# Mutations in a minibinder against CyaY

The target is the bacterial iron-sulfur cluster assembly protein CyaY.

Target sequence: MDDTTFLKLADACLERIATWLEDFDPDELDFTPSDGVITLEFADGKRFVLNRQTAASQMWFAAGARAWHFDWDAQAKTWVGDKVGVELCACIAEAVTEKLGREVRMA

Starting binder sequence: HPLSPAEQAERIRQLREELRPQIAEGIRILEAAGFHNLRVRAFVEPDGWFEMVIEDADTGEVLAAASAPIEQ

Predicted complex (target, then binder):
Amino acid sequence: MDDTTFLKLADACLERIATWLEDFDPDELDFTPSDGVITLEFADGKRFVLNRQTAASQMWFAAGARAWHFDWDAQAKTWVGDKVGVELCACIAEAVTEKLGREVRMA
Amino acid sequence: HPLSPAEQAERIRQLREELRPQIAEGIRILEAAGFHNLRVRAFVEPDGWFEMVIEDADTGEVLAAASAPIEQ
Repeated sequence: MDDTTFLKLADACLERIATWLEDFDPDELDFTPSDGVITLEFADGKRFVLNRQTAASQMWFAAGARAWHFDWDAQAKTWVGDKVGVELCACIAEAVTEKLGREVRMA
Repeated sequence: HPLSPAEQAERIRQLREELRPQIAEGIRILEAAGFHNLRVRAFVEPDGWFEMVIEDADTGEVLAAASAPIEQ
């Protein structure tokens, strides 16, 4: 994938995730967008990080002691984990669900 | 076909070199986003993947990682 196409897809992903995060009470889950990065911050001060990684043409997500790497799947039109095939939005929603102790969904 | 210890050491050396540009870019991205006390750790996971993680040195939180399978 060329860098221009990757950046368009990656930035669309970051925008979708940022829009989803706006619906949370910031006392429970706040977020900070930066160029190519979204940092999620929880009430206990722990942070999850989503970023684009142009050198790998991947989206990267880190949550606690775990990290995932996602490739664009052009047929499915989604980001898919390079290890176990988990979809990016599902992965983030699961990590947030586990952290908050209540189910969250990404619409 | 498990690798010998010598073959695994050489494969890990190759993977460090292959992942180095990704780690360098990850550090630049995190520093630009305001993370200022970063460290990199490298290790092999039980599932046979080599990992390089960028951590917040103050909290121990993993902020990014690059990984590759040792066996191709």

All structures and binding outcomes are computed predictions, not measurements.

## 1. Glu25Gln

Here Glu25Gln, in the binder's helix, keeps predicted binding about steady. Glutamate touches target Gln53 and Thr54 and hydrogen-bonds to the backbone of Thr54 and Ala55. Glutamine loses Thr54 but retains the other interactions, suggesting that the negative charge is dispensable. The starting binder remains the parent sequence, the best so far and the basis for the next mutation.

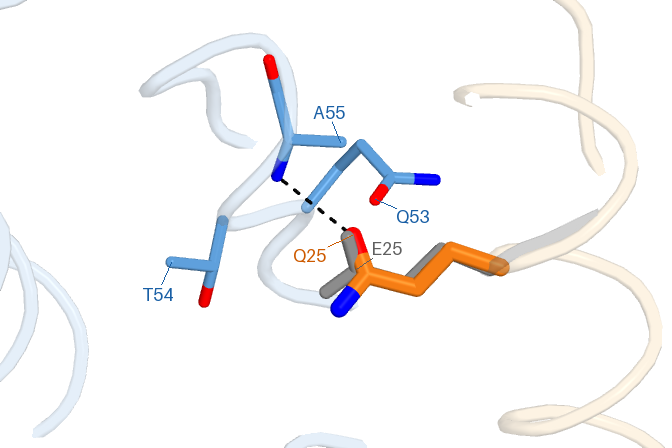
Glu25Gln beside target Gln53, Thr54 and Ala55, with the old side chain gray, the new one orange and target residues blue. Throughout, dashed lines are the polar contacts of just the one model drawn; the description keeps to bonds found in a majority of the models.

## 2. Leu63Phe

Assuming the binder acquires Leu63Phe in its third strand, the complex is predicted to be more stable. Leucine contacts target Val49, whereas phenylalanine also reaches Arg47. Binder Phe35 gains contact with Val49 too.

The broader nonpolar coverage appears to outweigh losses elsewhere: binder Gln22 leaves target Ala56, binder Glu25 loses its hydrogen bond to target Ala55, and binder Asp56 loses its salt bridge to target Arg47. This design becomes the parent sequence.

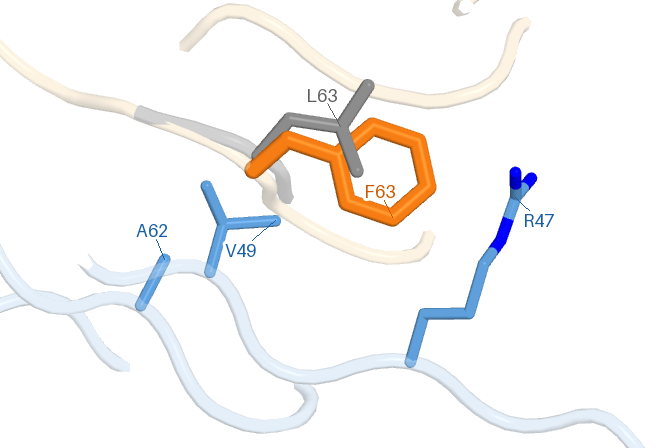
Leu63Phe with target Arg47, Val49 and Ala62.

## 3. Gln22Leu

Gln22Leu, in the helix, pushes predicted binding upward. Glutamine rests against target Trp60, and leucine keeps that contact while adding Ala55. Binder Ile29 also meets target Asn51. A nonpolar side chain probably suits the tryptophan ring and alanine methyl group better than an amide does. The mutation is carried forward with Leu63Phe.

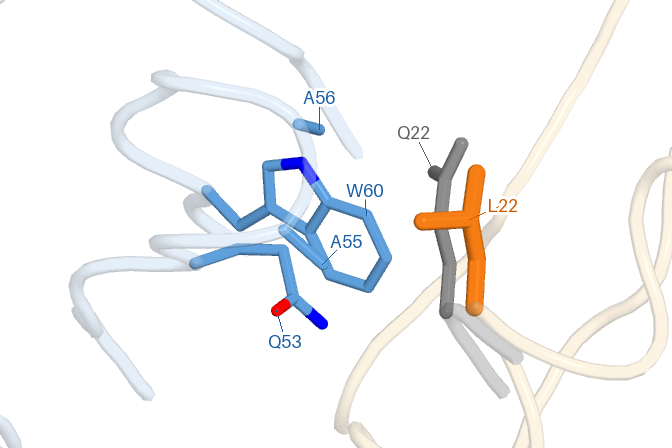
Gln22Leu with target Gln53, Ala55, Ala56 and Trp60.

## 4. Val62Ile

If Val62Ile is tested, it is expected to come out about level with the parent sequence. In the loop before the third strand, either residue touches target Ala65 and forms a hydrogen bond between its own backbone and that of target Gly64. The extra carbon finds no new partner, and valine stays.

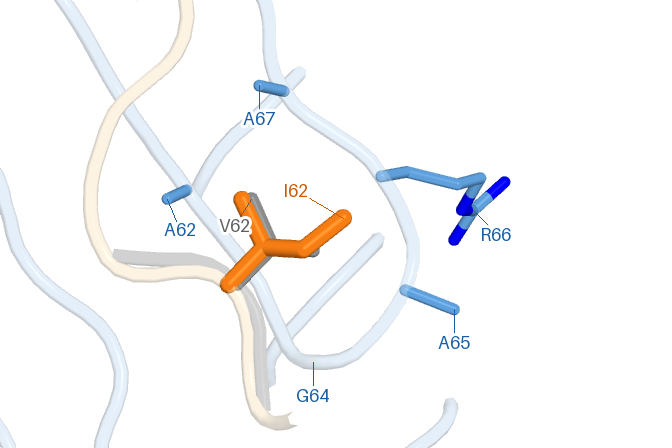
Val62Ile with target Gly64, Ala65 and their neighbors.

## 5. Ile23Val

Here Ile23Val, in the helix, raises predicted binding. Neither residue makes a lasting contact with the target, so the contacts do not explain the gain. The smaller side chain might change how the helix settles against the rest of the binder, but this is conjecture. Val23 joins Leu22 and Phe63 in the parent sequence.

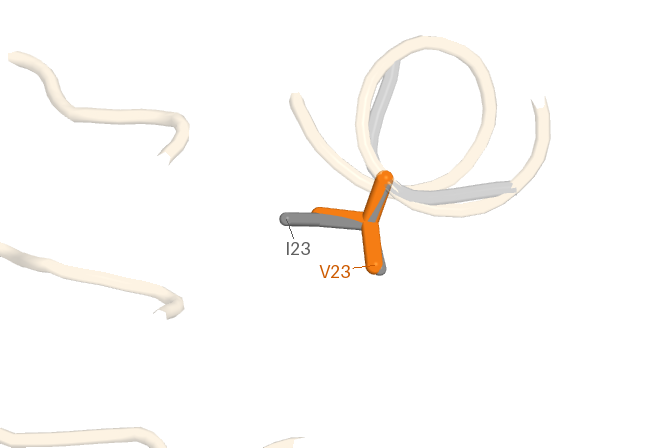
Ile23Val, with no target residue close enough to be drawn.

## 6. Leu22Lys

With Leu22Lys in the helix, the modelled complex is less stable. In the current parent sequence, leucine lies against target Ala55, Ala56 and Trp60, while lysine only grazes Gln53 and Trp60. Leucine thus outperforms both a charged residue and the earlier polar glutamine, which suggests that this patch prefers a hydrophobic partner. Leu22 is retained.

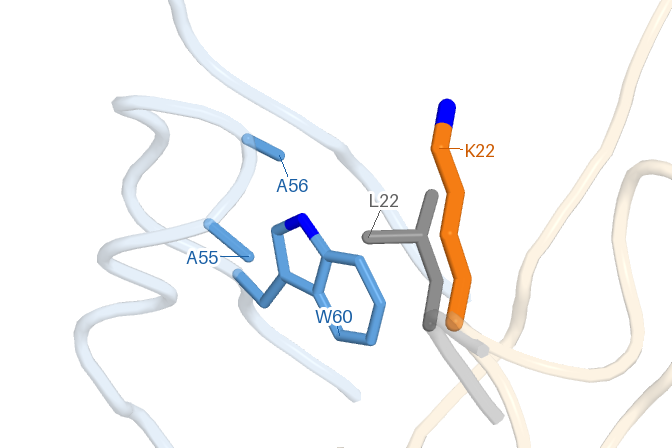
Leu22Lys with target Ala55, Ala56 and Trp60.

## 7. Phe63Leu

Phe63Leu, which restores the third strand's starting residue, pushes predicted binding downward. Leucine holds on to target Val49 but gives up Arg47. This agrees with design 2 and supports the inference that the ring helps by reaching the arginine, whose long chain and flat end group can lie against aromatic surfaces. Phe63 stays.

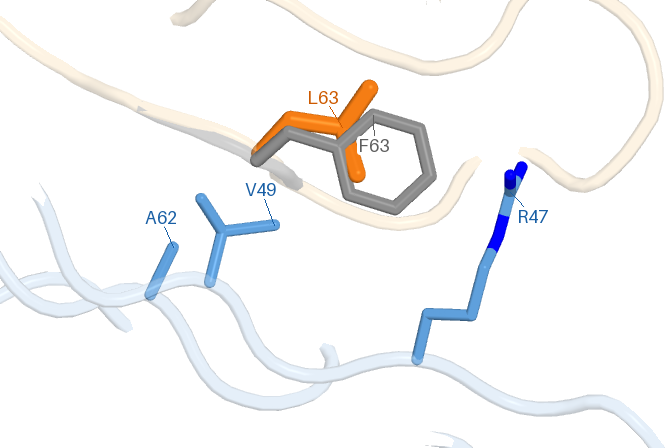
Phe63Leu with target Arg47, Val49 and Ala62.

## 8. Val62Ile

If Val62Ile is tested with Val23 now present, the prediction again places it about level with the parent sequence. The loop's backbone hydrogen bond to target Gly64 and its contact with Ala65 are unchanged. These similar, branched side chains appear interchangeable here, and valine is kept.

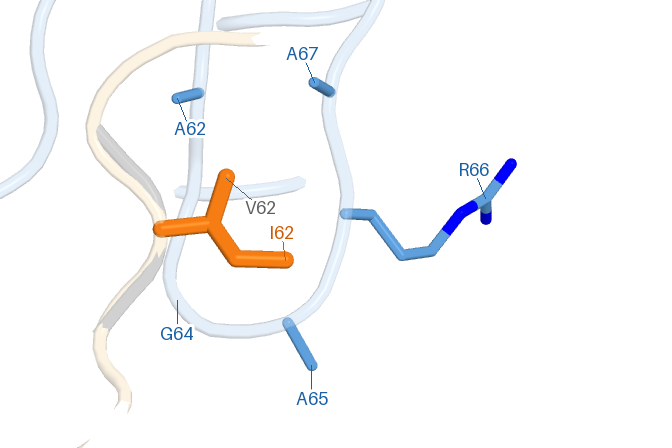
Val62Ile with target Ala62, Gly64, Ala65, Arg66 and Ala67.

## 9. Asp56Tyr

Here Asp56Tyr, in the second strand, sharply lowers predicted binding. The aspartate's salt bridge to target Arg47, absent in design 2, is present in the current parent sequence. Tyrosine cannot supply the charge and makes no persistent target contact. Binder Glu61 also loses target Lys46, although binder Ala66 gains target Trp60.

Losing the charge pair is a likely cause, perhaps compounded by the difficulty of fitting a bulky ring. The mutation is dropped.

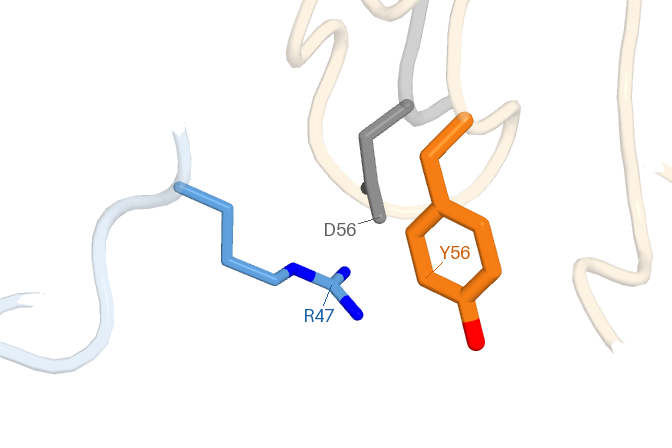
Asp56Tyr with target Arg47.

## 10. Ala65Glu

Assuming the third strand acquires Ala65Glu, the complex is expected to be less stable. The backbone hydrogen bond to target His69 survives, and glutamate adds a contact with target Ala67, but binder Leu22 separates from target Trp60. That separation also occurs in later designs without a similar cost, so a charge placed at the interface with no salt-bridge partner may be the likelier cause. Alanine is retained.

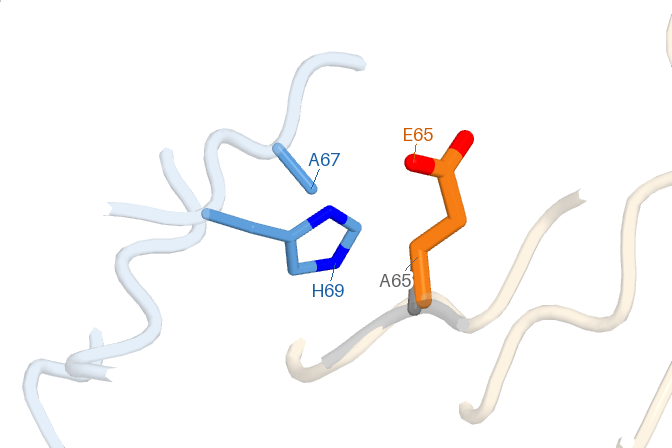
Ala65Glu with target Ala67 and His69.

## 11. Ile29Met

Ile29Met, in the helix, moves predicted binding essentially nowhere. The side chain trades target Asn51 for Gly36 and Val37. Elsewhere, binder Leu30 meets target Val49, binder Ala66 meets target Trp60, and binder Ser67 hydrogen-bonds to target His69. The added contacts bring no clear benefit, possibly because ordering a flexible methionine offsets them. The parent sequence is unchanged.

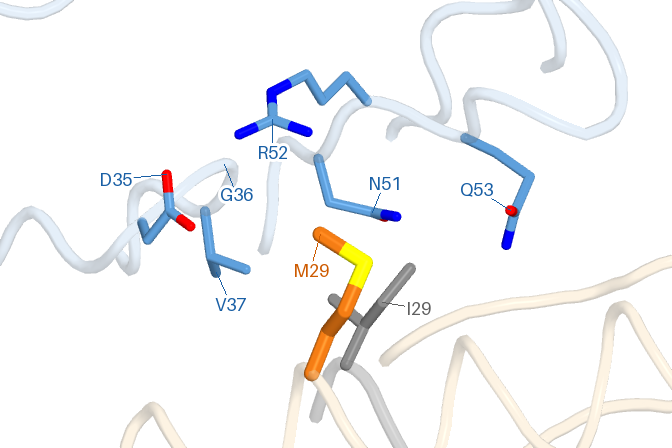
Ile29Met with target Gly36, Val37, Asn51 and their neighbors.

## 12. Gly60Tyr

A design carrying the loop mutation Gly60Tyr is predicted to finish roughly even with the parent sequence. Glycine and tyrosine both merely brush target Gly64, so the ring appears to find little surface to engage. Binder Leu22 loses contact with target Ala56 and Trp60 without an evident penalty. Gly60 stays.

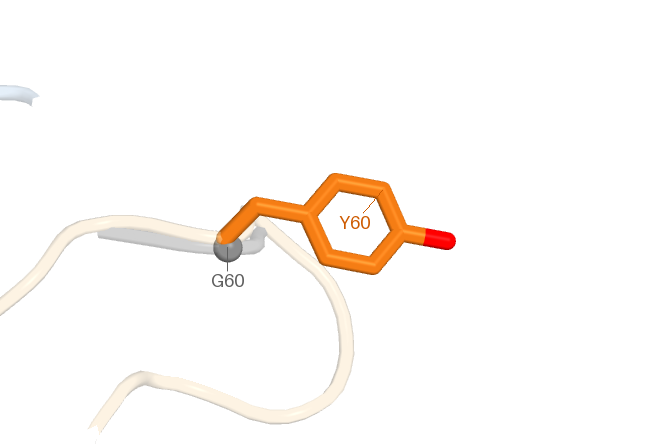
Gly60Tyr, with no target residue near enough to be shown.

## 13. Phe35Gly

Here Phe35Gly, in the loop after the helix, greatly lowers predicted binding. Phenylalanine covers Thr39, Arg47 and Val49 on the target's strands, whereas glycine maintains no contact. Binder Ile29 also loses target Asn51. Removing the side chain probably leaves this surface uncovered and may make the loop more mobile. The mutation is not carried forward.

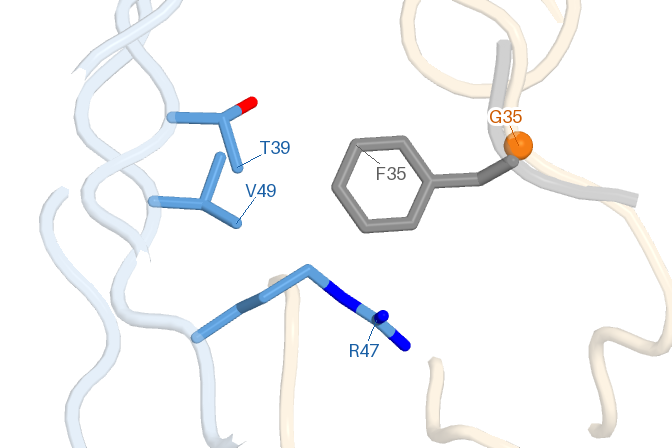
Phe35Gly with target Thr39, Arg47 and Val49.

## 14. Phe35Ile

Assuming the same loop acquires Phe35Ile, the modelled complex is about as stable as before. Isoleucine keeps target Val49 but not Thr39 or Arg47, and binder Leu22 loses target Trp60. Set beside the glycine result, this suggests that hydrophobic bulk over Val49 matters more here than an aromatic ring. The parent sequence keeps Phe35.

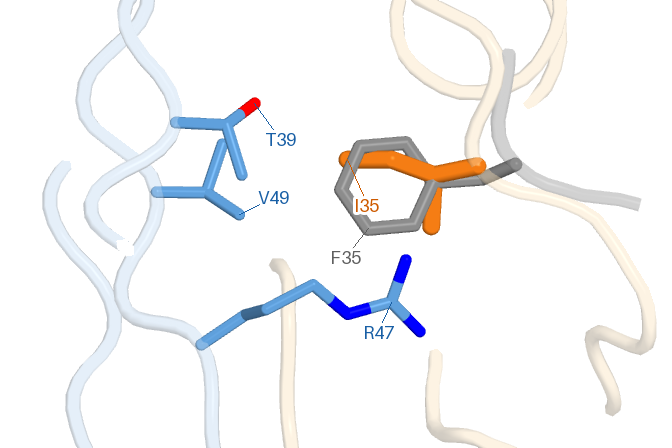
Phe35Ile with target Thr39, Arg47 and Val49.

## 15. Ala66Val

Ala66Val, in the third strand, pushes computed binding downward. Alanine only skims target Trp60 and His69, while valine sits firmly against Trp60. The closer contact does not itself explain the decline, though a branched side chain may crowd a space that suits a methyl group. Ala66 is retained.

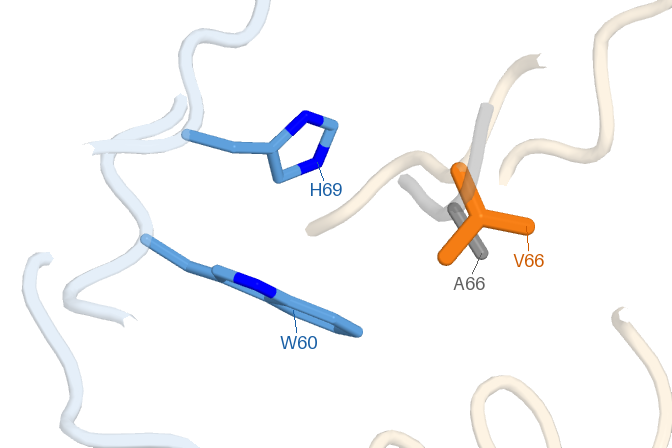
Ala66Val with target Trp60 and His69.

## 16. Glu31Arg

If Glu31Arg is tested, it is expected to come out about level with the parent sequence. Neither side chain at this helix position engages the target consistently, which may be why reversing the charge matters little. Binder Ser67 gains a hydrogen bond to target His69, without clear benefit. The mutation is not adopted.

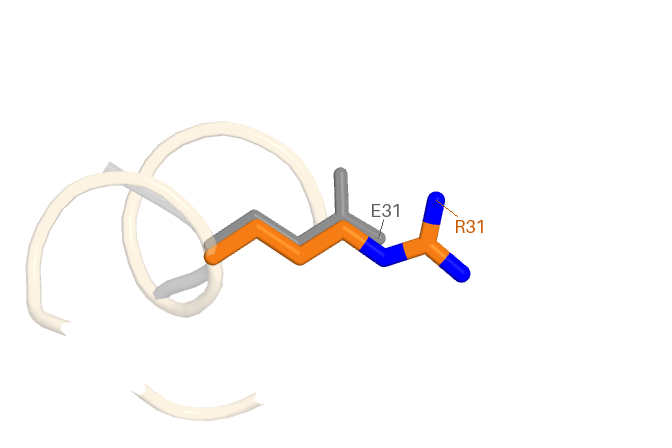
Glu31Arg, with no target residue close enough to appear.

## The resulting binder

The best design overall is design 5, which combines Gln22Leu, Ile23Val and Leu63Phe. It is predicted to bind far better than the starting binder, and its interface is modelled with confidence.

Final binder sequence: HPLSPAEQAERIRQLREELRPLVAEGIRILEAAGFHNLRVRAFVEPDGWFEMVIEDADTGEVFAAASAPIEQ

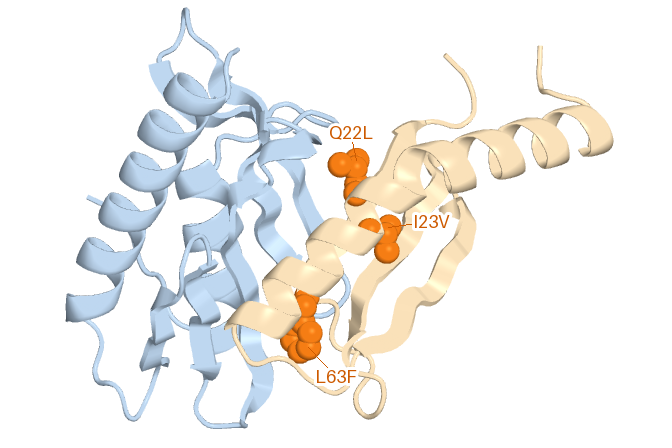
The whole final complex, with the target pale blue, the binder pale orange and the side chains changed by Gln22Leu, Ile23Val and Leu63Phe as orange spheres.

## What the predictions favor against CyaY

The predictions favor hydrophobic coverage of two target patches. At target Ala55, Ala56 and Trp60, leucine in binder position 22 does better than glutamine or lysine. At target Arg47 and Val49, binder position 63 prefers phenylalanine to leucine, and position 35 needs a substantial nonpolar side chain, with phenylalanine or isoleucine serving. Beside them, binder Asp56 supplies a negative charge for target Arg47. Valine is favored over isoleucine at binder position 23, for reasons the contacts do not reveal.

Backbone hydrogen bonds link binder Val62 to target Gly64 and binder Ala65 to target His69. The model also places binder Asp47 and Trp49 against target Lys83, binder Glu61 against target Lys46 and Arg47, binder Ala33 against target Val37, and binder Ala64 against target Trp60, although no mutation tests those binder positions.

The mutations tried at binder positions 25, 29, 31, 60 and 62 make little predicted difference, even where they add contacts. The predictions argue most strongly against removing the side chain at position 35 or replacing Asp56 with tyrosine. They also disfavor lysine at position 22, glutamate at 65 and valine at 66, where the small alanines of the third strand are better left in place.